Student: The site on this target has a glycine within a helix, a spot with no side chain amid arginines and lysines. The protein is a PapB/FocB family fimbrial expression transcriptional regulator from Citrobacter, possibly just one domain of it.

The target sequence: MNKSCTALIIKLYPGKVPEQYFRKLTDISSIRSGKVIKALHDHFVRGKTRTSVCNEYSVCQGYLSVKIRELHSLNCKVNELVGELRELSDIQ

The starting design, an 89-residue minibinder: DYSREEVIDGYIVSAFIDDDRPDDPRAHLDIWEEDGDYEYPLIEFTGSLDELSDEELVEKVRELLLENGVSEELINKFIELFKEVLRLQ

Backbone model:
């Protein structure tokens, strides 16, 4: 029960996150700030560094880092839920 | 959005209000190594703005910093930044 994040199907690597996956993930998140969402997009989808996106969108590094961790945690929960749904579907 | 970030004695100190969830607005203080860990801060505080007064938030930050071995001189500097953010709201 204490290793849930180590079984990820998809990890959020900078520059490697598909556009539509990022959009869906942020849509179900609590993140509301447009400039923070743009910064996260450029980081995860386009591969820009944390420093670059903070400077471009005037987002403080601590705030961005909290939101990056929130997306990682949410992504972990999504991967776990998908796994549970697949197992339930297989039992039917 | 109310935030301040400074480098103090080689630490990145981030203070901010996160009100993305309007039913649970929170105050934050995070201490990072300037060249260090990019996933997690060295010290992380969060507290509910609906449940705690500014004075209670400051007291809890001070307790956390003391528990983590931060010197009183640095604690005072970190808390002044935190108070500045609390006054902006």
């Amino acid at each position: 029960m204490n290793k849930s994040c180590t079984a990820l199907i998809i990890k959020l690597y900078p520059g490697k996150v598909p556009e539509q996956y990022f959009r869906k993930l942020t849509d179900i998140s609590s993140i509301r700030s447009g400039k923070v969402i743009k910064a996260l997009h450029d980081h995860f989808v386009r591969g820009k560094t944390r420093t670059s996106v903070c400077n471009e969108y005037s987002v403080c590094q601590g705030y961005l880092s909290v939101k990056i961790r929130e997306l990682h945690s949410l992504n972990c929960k999504v991967n776990e839920l998908v796994g549970e749904l697949r197992e339930l579907s297989d039992i039917q | 959005d109310y935030s301040r970030e400074e480098v103090i004695d080689g630490y990145i100190v981030s203070a901010f209000i996160d009100d993305d969830r309007p039913d649970d607005p929170r105050a934050h203080l995070d201490i990072w190594e300037e060249d260090g860990d990019y996933e997690y801060p060295l010290i992380e505080f969060t507290g509910s703005l609906d449940e705690l007064s500014d004075e209670e938030l400051v007291e809890k930050v001070r307790e956390l910093l003391l528990e983590n071995g931060v010197s009183e001189e640095l604690i005072n500097k970190f808390i002044e930044l935190f108070k500045e953010v609390l006054r902006l709201q």

Tutor: Every structure and every effect on binding here comes from computation, not experiment. The starting design is our current lead, though the model cannot place it confidently on the target.

Student: Should the binder mutant E6K be considered a downgrade from it?

Tutor: No, it is predicted to be a lateral move. The mutation reverses a charge on the first strand, but the new lysine makes no lasting contact with the target. The current lead stays.

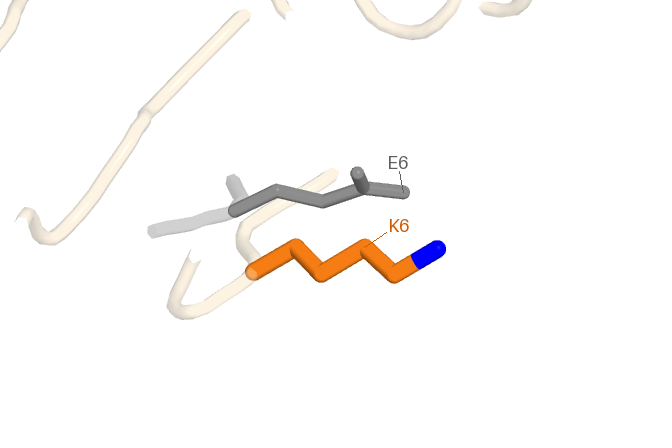
E6K has no target residue near enough to draw; close-ups show old side chains in gray, new ones in orange and target residues in blue. Only one of the repeated predictions is pictured each time, with dashes for its possible hydrogen bonds; the text follows the consensus of the predictions, so the two can differ.

Student: If the binder carried I12K, D18Y, D20M and Y38I, would binding get stronger?

Tutor: No, it is expected to weaken. These changes to the second strand and two loops leave the binder still without a reliable pose, so contacts cannot explain the decline.

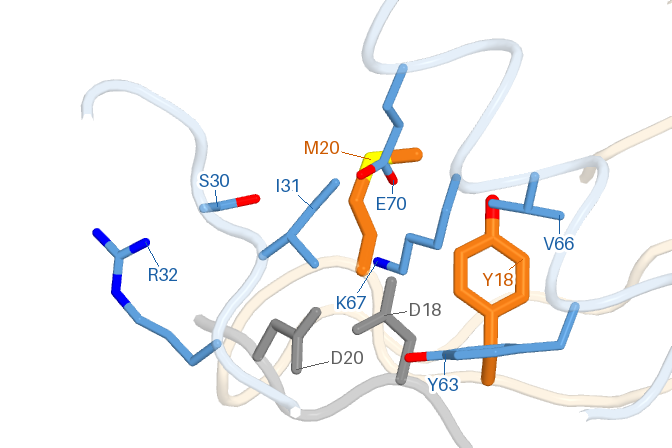
D18Y and D20M are shown with target residues including Arg32, Tyr63 and Lys67.

Student: Is E39D an improvement or a regression?

Tutor: Neither; it is predicted to perform on par. The shorter acid, in a binder loop, forms a salt bridge with the target's Arg50, but that brings no clear benefit here. We keep the starting design.

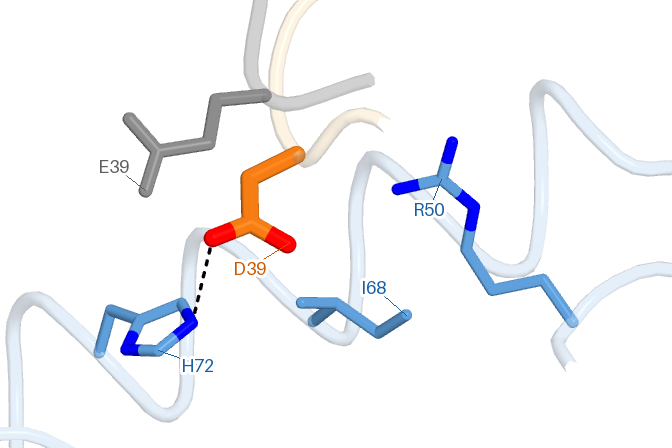
E39D is shown with the target's Arg50, Ile68 and His72.

Student: Would dropping W32F from the panel mean missing a better binder?

Tutor: Yes, keep it; it is predicted to bind better. With tryptophan on the third strand there was no dependable pose, whereas phenylalanine rests against the target's Gln61 and Gly62. The smaller ring may fit more easily over the backbone that glycine leaves exposed. This mutant becomes the current lead.

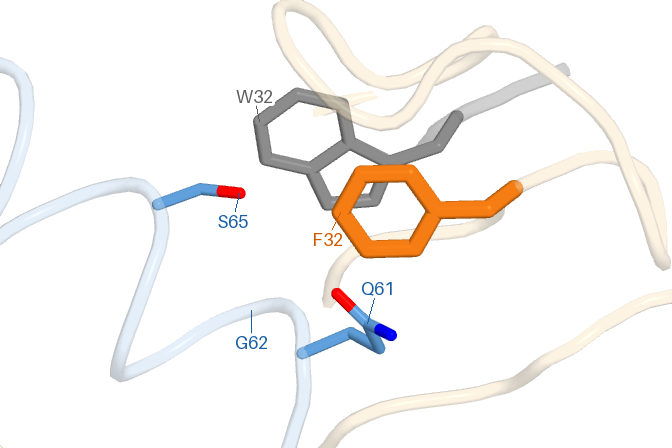
W32F is shown with the target's Gln61, Gly62 and Ser65.

Student: Which way does D30V shift affinity?

Tutor: Upward, and the predicted rise is large. The aspartate, also on the third strand, only grazed the target's Gly62, while valine packs against it. The binder's His28 now meets the target's Val66, although the binder's Tyr38 loses a backbone hydrogen bond to the target's Ser65. Burying a charge without a partner is costly, so a small nonpolar group probably suits this spot better. D30V joins W32F in the current lead.

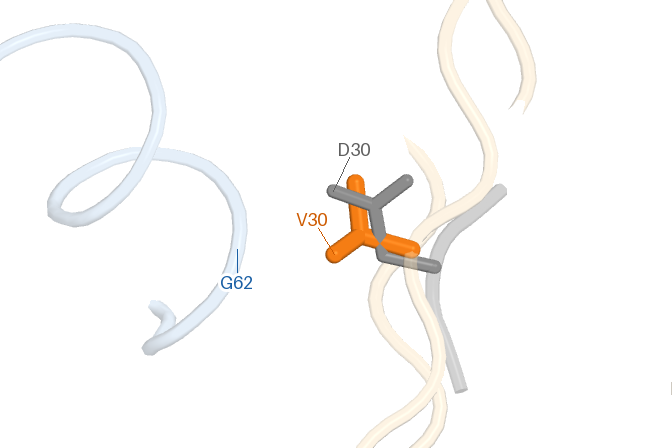
D30V is shown with the target's Gly62.

Student: Does F32V count as a downgrade?

Tutor: Yes, a steep one in the predictions. Phenylalanine covered the target's Gln61, Gly62 and Ser65, and valine holds on to none of them. The binder's His28 also leaves the target's Val66, and new contacts with the target's Arg32 and Arg50 do not compensate. Valine seems too short where tryptophan may have been too bulky.

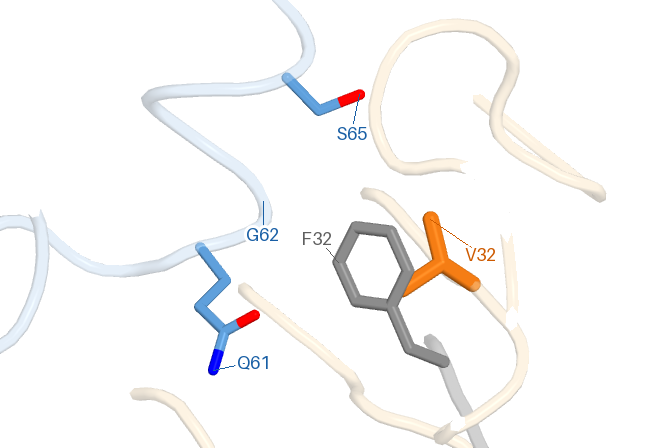
F32V is shown with the target's Gln61, Gly62 and Ser65.

Student: Would R21N strengthen binding?

Tutor: No, modelled binding weakens. This loop arginine packs against and hydrogen bonds to the target's Ser30, and forms a salt bridge with its Glu70. The shorter, neutral asparagine keeps none of that. Those interactions apparently outweigh the cost of arginine lying near the target's positive Lys67.

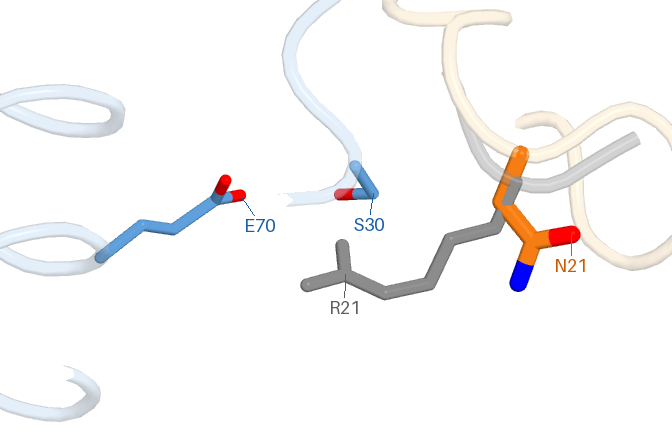
R21N is shown with the target's Ser30 and Glu70.

Student: Is D18Y alone a step forward or back?

Tutor: A long step back, as computed. The aspartate on the second strand pairs with the target's Lys67, despite having its Glu70 nearby. Tyrosine trades that salt bridge for packing on the target's Tyr63, Val66 and Lys67 and a hydrogen bond to Glu70. Meanwhile the binder's Arg21 and His28 lose the target's Ser30 and Val66, respectively, so the ring may also disturb its neighbours.

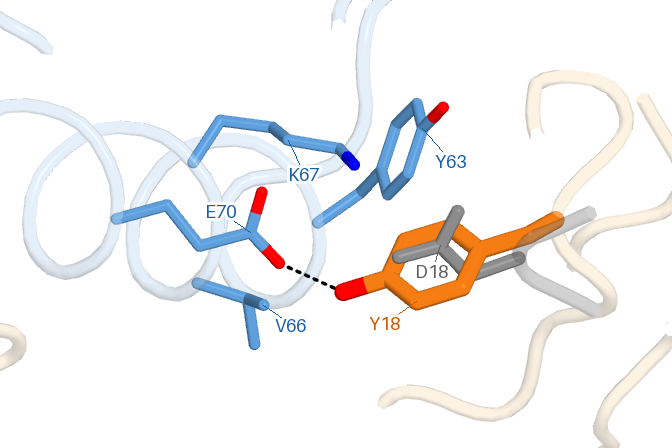
D18Y is shown with the target's Tyr63, Val66, Lys67 and Glu70.

Student: Would I miss a better binder by skipping the mutant with D18N, R21H, E39D and P41L?

Tutor: No, predicted binding falls sharply, and the model can no longer place the binder with confidence. The mutant removes the charges that paired with the target's Lys67 and Glu70, while the binder's Glu39 and Pro41 had hardly touched the target. The lost charges are plausible causes, but no single mutation can be blamed.

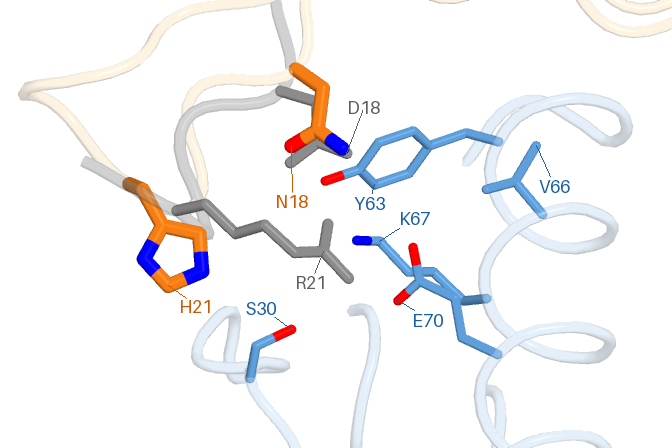
D18N and R21H are shown with target residues including Ser30, Lys67 and Glu70.

Student: Predict how E44A shifts affinity.

Tutor: Downward; affinity likely drops. Glutamate on the fourth strand forms a salt bridge with the target's Arg69, and alanine has neither the charge nor the reach to replace it. The binder's Asp20 gains a backbone hydrogen bond to the target's Arg32, which seems insufficient compensation.

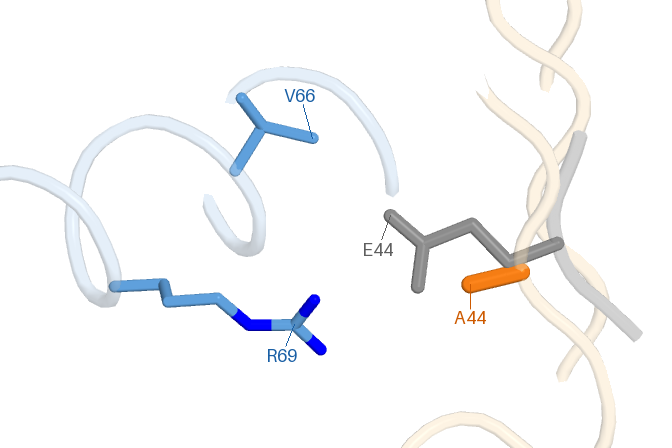
E44A is shown with the target's Val66 and Arg69.

Student: Should I regard E5D as a downgrade?

Tutor: Yes, a predicted downgrade. Glutamate on the first strand lies against the target's Cys60 and Gln61 and hydrogen bonds to the Gln61 backbone. Aspartate keeps that bond and the Cys60 contact but no longer packs against Gln61. Despite some new packing elsewhere, binding suffers, suggesting that length matters here even when charge is preserved.

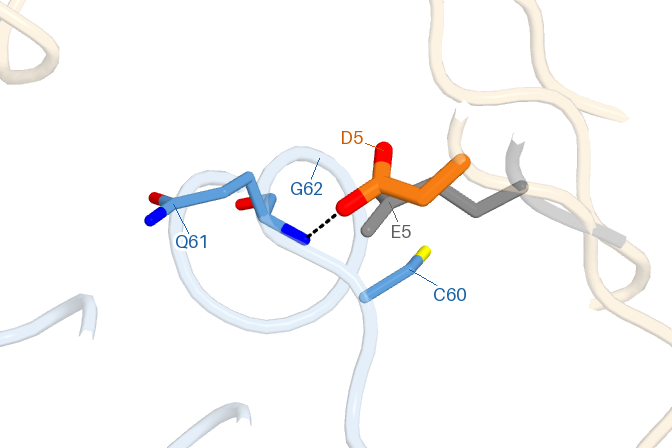
E5D is shown with the target's Cys60, Gln61 and Gly62.

Student: With D18F, would the binder hold on more tightly?

Tutor: No, it is expected to bind more weakly. Like tyrosine, phenylalanine lies against the target's Tyr63, Val66 and Lys67 but gives up the salt bridge, and the same neighbouring contacts with its Ser30 and Val66 disappear. Both results suggest that this position favors a small acid over a ring. The contacts do not explain why tyrosine fares worse.

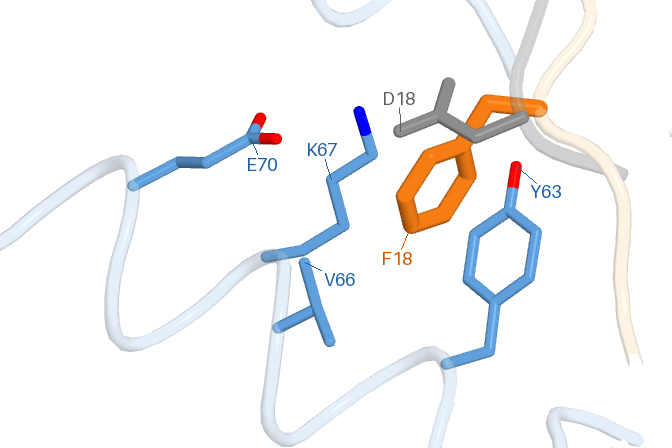
D18F is shown with the target's Tyr63, Val66, Lys67 and Glu70.

Student: Do D20S, R21K, F32L and E44D together make an improvement or a regression?

Tutor: A large predicted regression. In the binder's loop, serine turns the salt bridge to the target's Lys67 into a hydrogen bond, and lysine still touches its Ser30 but loses the bonds to Ser30 and Glu70. Leucine retains only the target's Gln61 from the phenylalanine's patch, while aspartate preserves the bridge to its Arg69. Several losses coincide, so their shares are unknown.

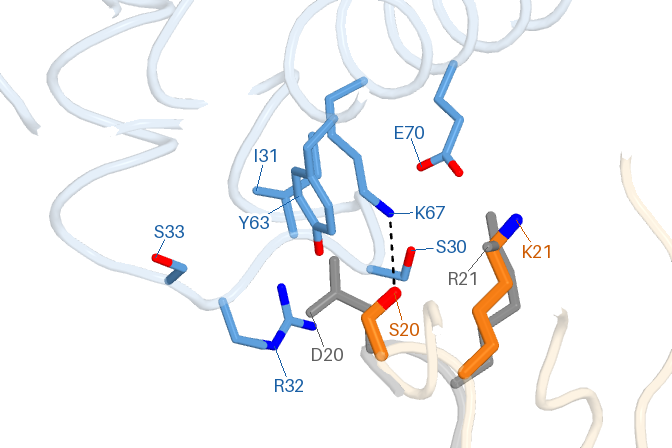
D20S and R21K are shown with target residues including Ser30, Lys67 and Glu70.

Student: If I leave out Y38N, am I passing up a better binder?

Tutor: No, its computed binding declines. This loop residue hydrogen bonds through its backbone to the target's Arg50, and asparagine still does so. What disappears is the tyrosine's packing against the target's Gln61, so the ring itself probably contributes.

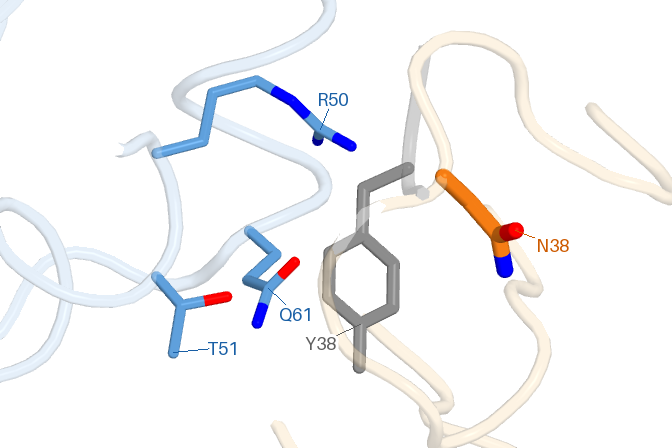
Y38N is shown with the target's Arg50, Thr51 and Gln61.

Student: Where does affinity go with F16L, V30R, Y38N and E44Q?

Tutor: Far downward in the prediction, with no trustworthy pose left. In the current lead, Phe16 on the second strand covers the target's Gly62, Tyr63 and Val66. This mutant shrinks that side chain, puts a long, charged residue where valine met the glycine, removes the tyrosine ring and neutralizes the partner of the target's Arg69. Any of these could contribute.

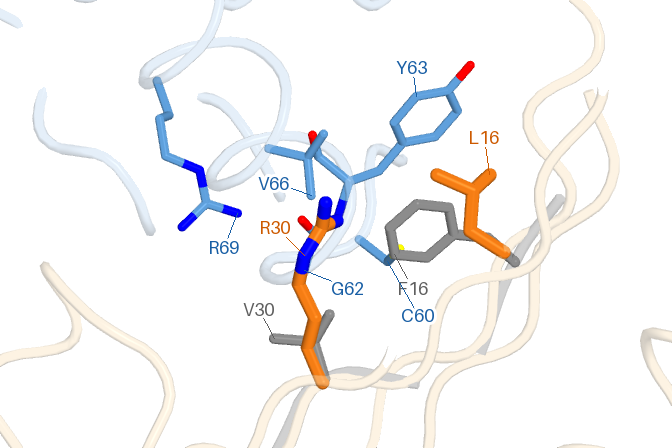
F16L and V30R, laid onto the earlier design's pose, are shown with target residues including Gly62, Tyr63 and Val66.

Student: Is the mutant with Y2E, H28Y, E39D and K77E a downgrade?

Tutor: No, a predicted upgrade, and it becomes the current lead. Tyrosine on the third strand packs against the target's Val66, as histidine did. Asp39 forms a salt bridge with the target's Arg50, which the glutamate merely brushed, and the binder's Tyr38 now packs against that arginine too. Binder positions 2 and 77 make no stable contact before or after, though added negative charge may suit this basic site. No mutation can take the credit alone, and E39D by itself made little difference in the starting design.

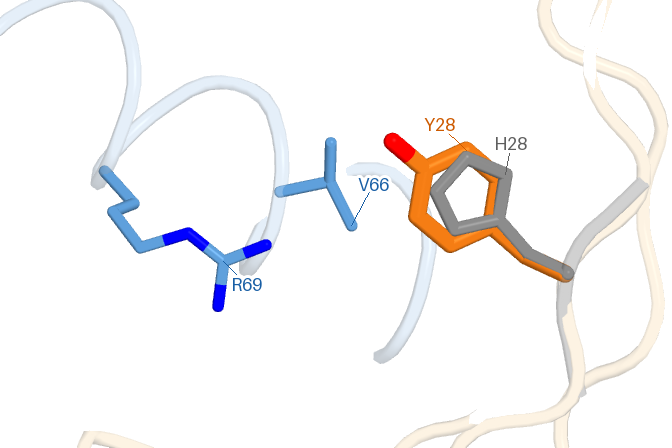
H28Y is shown with the target's Val66 and Arg69.

Student: Would adding D20E, R21K, D39S and E44P make binding stronger?

Tutor: No, it is predicted to weaken greatly. Glutamate keeps the bridge to the target's Lys67 and adds backbone bonds to its Arg32 and Ser33. Lysine still pairs with the target's Glu70 but loses the hydrogen bond to its Ser30. Serine reduces the bridge with the target's Arg50 to a hydrogen bond, and proline abandons its Arg69 and may distort the binder's strand. The losses presumably outweigh the gains, though they cannot be separated.

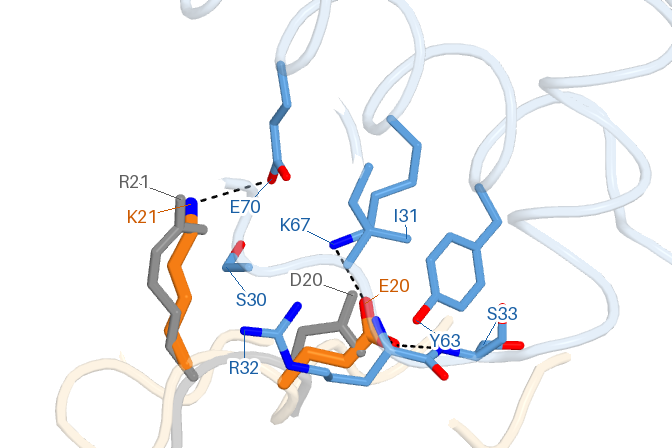
D20E and R21K are shown with target residues including Ser30, Arg32, Lys67 and Glu70.

Student: Which design comes out best overall?

Tutor: The one carrying Y2E, H28Y, D30V, W32F, E39D and K77E. It has a confidently modelled interface and is predicted to bind far better than the start.

Its sequence: DESREEVIDGYIVSAFIDDDRPDDPRAYLVIFEEDGDYDYPLIEFTGSLDELSDEELVEKVRELLLENGVSEELINEFIELFKEVLRLQ

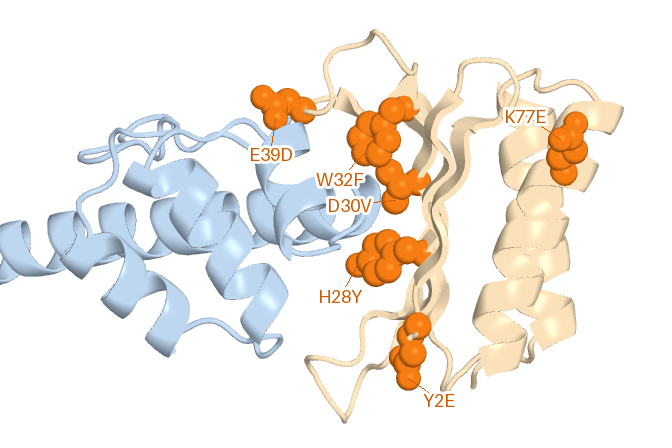
The final complex is shown with the target in pale blue, the binder in pale orange and side chains that differ from the start as orange spheres.

Student: So what does this target want from a binder?

Tutor: The predictions favor nonpolar strand residues laid over the target's Gly62 and its neighbours. On the binder, that means a compact valine at 30 and phenylalanine at 32, with Phe16 and Tyr28 covering the target's Val66, although those two are never tested singly. The binder's Tyr38 ring and full-length Glu5 pack against the target's Gln61.

Around that core, they favor matched charges. The binder's Asp18 and Asp20 face the target's Lys67, its Glu44 faces Arg69, and its Arg21 reaches Glu70 and Ser30. The binder's Asp39 and Asp1 also pair with the target's Arg50 and Lys35, with less evidence of their worth.

The things to avoid, by these predictions, are an acid at binder position 30, tryptophan or valine at 32, a ring at 18, and shorter side chains at 5 or 38. Removing the charge at 21 or 44 is also disfavored.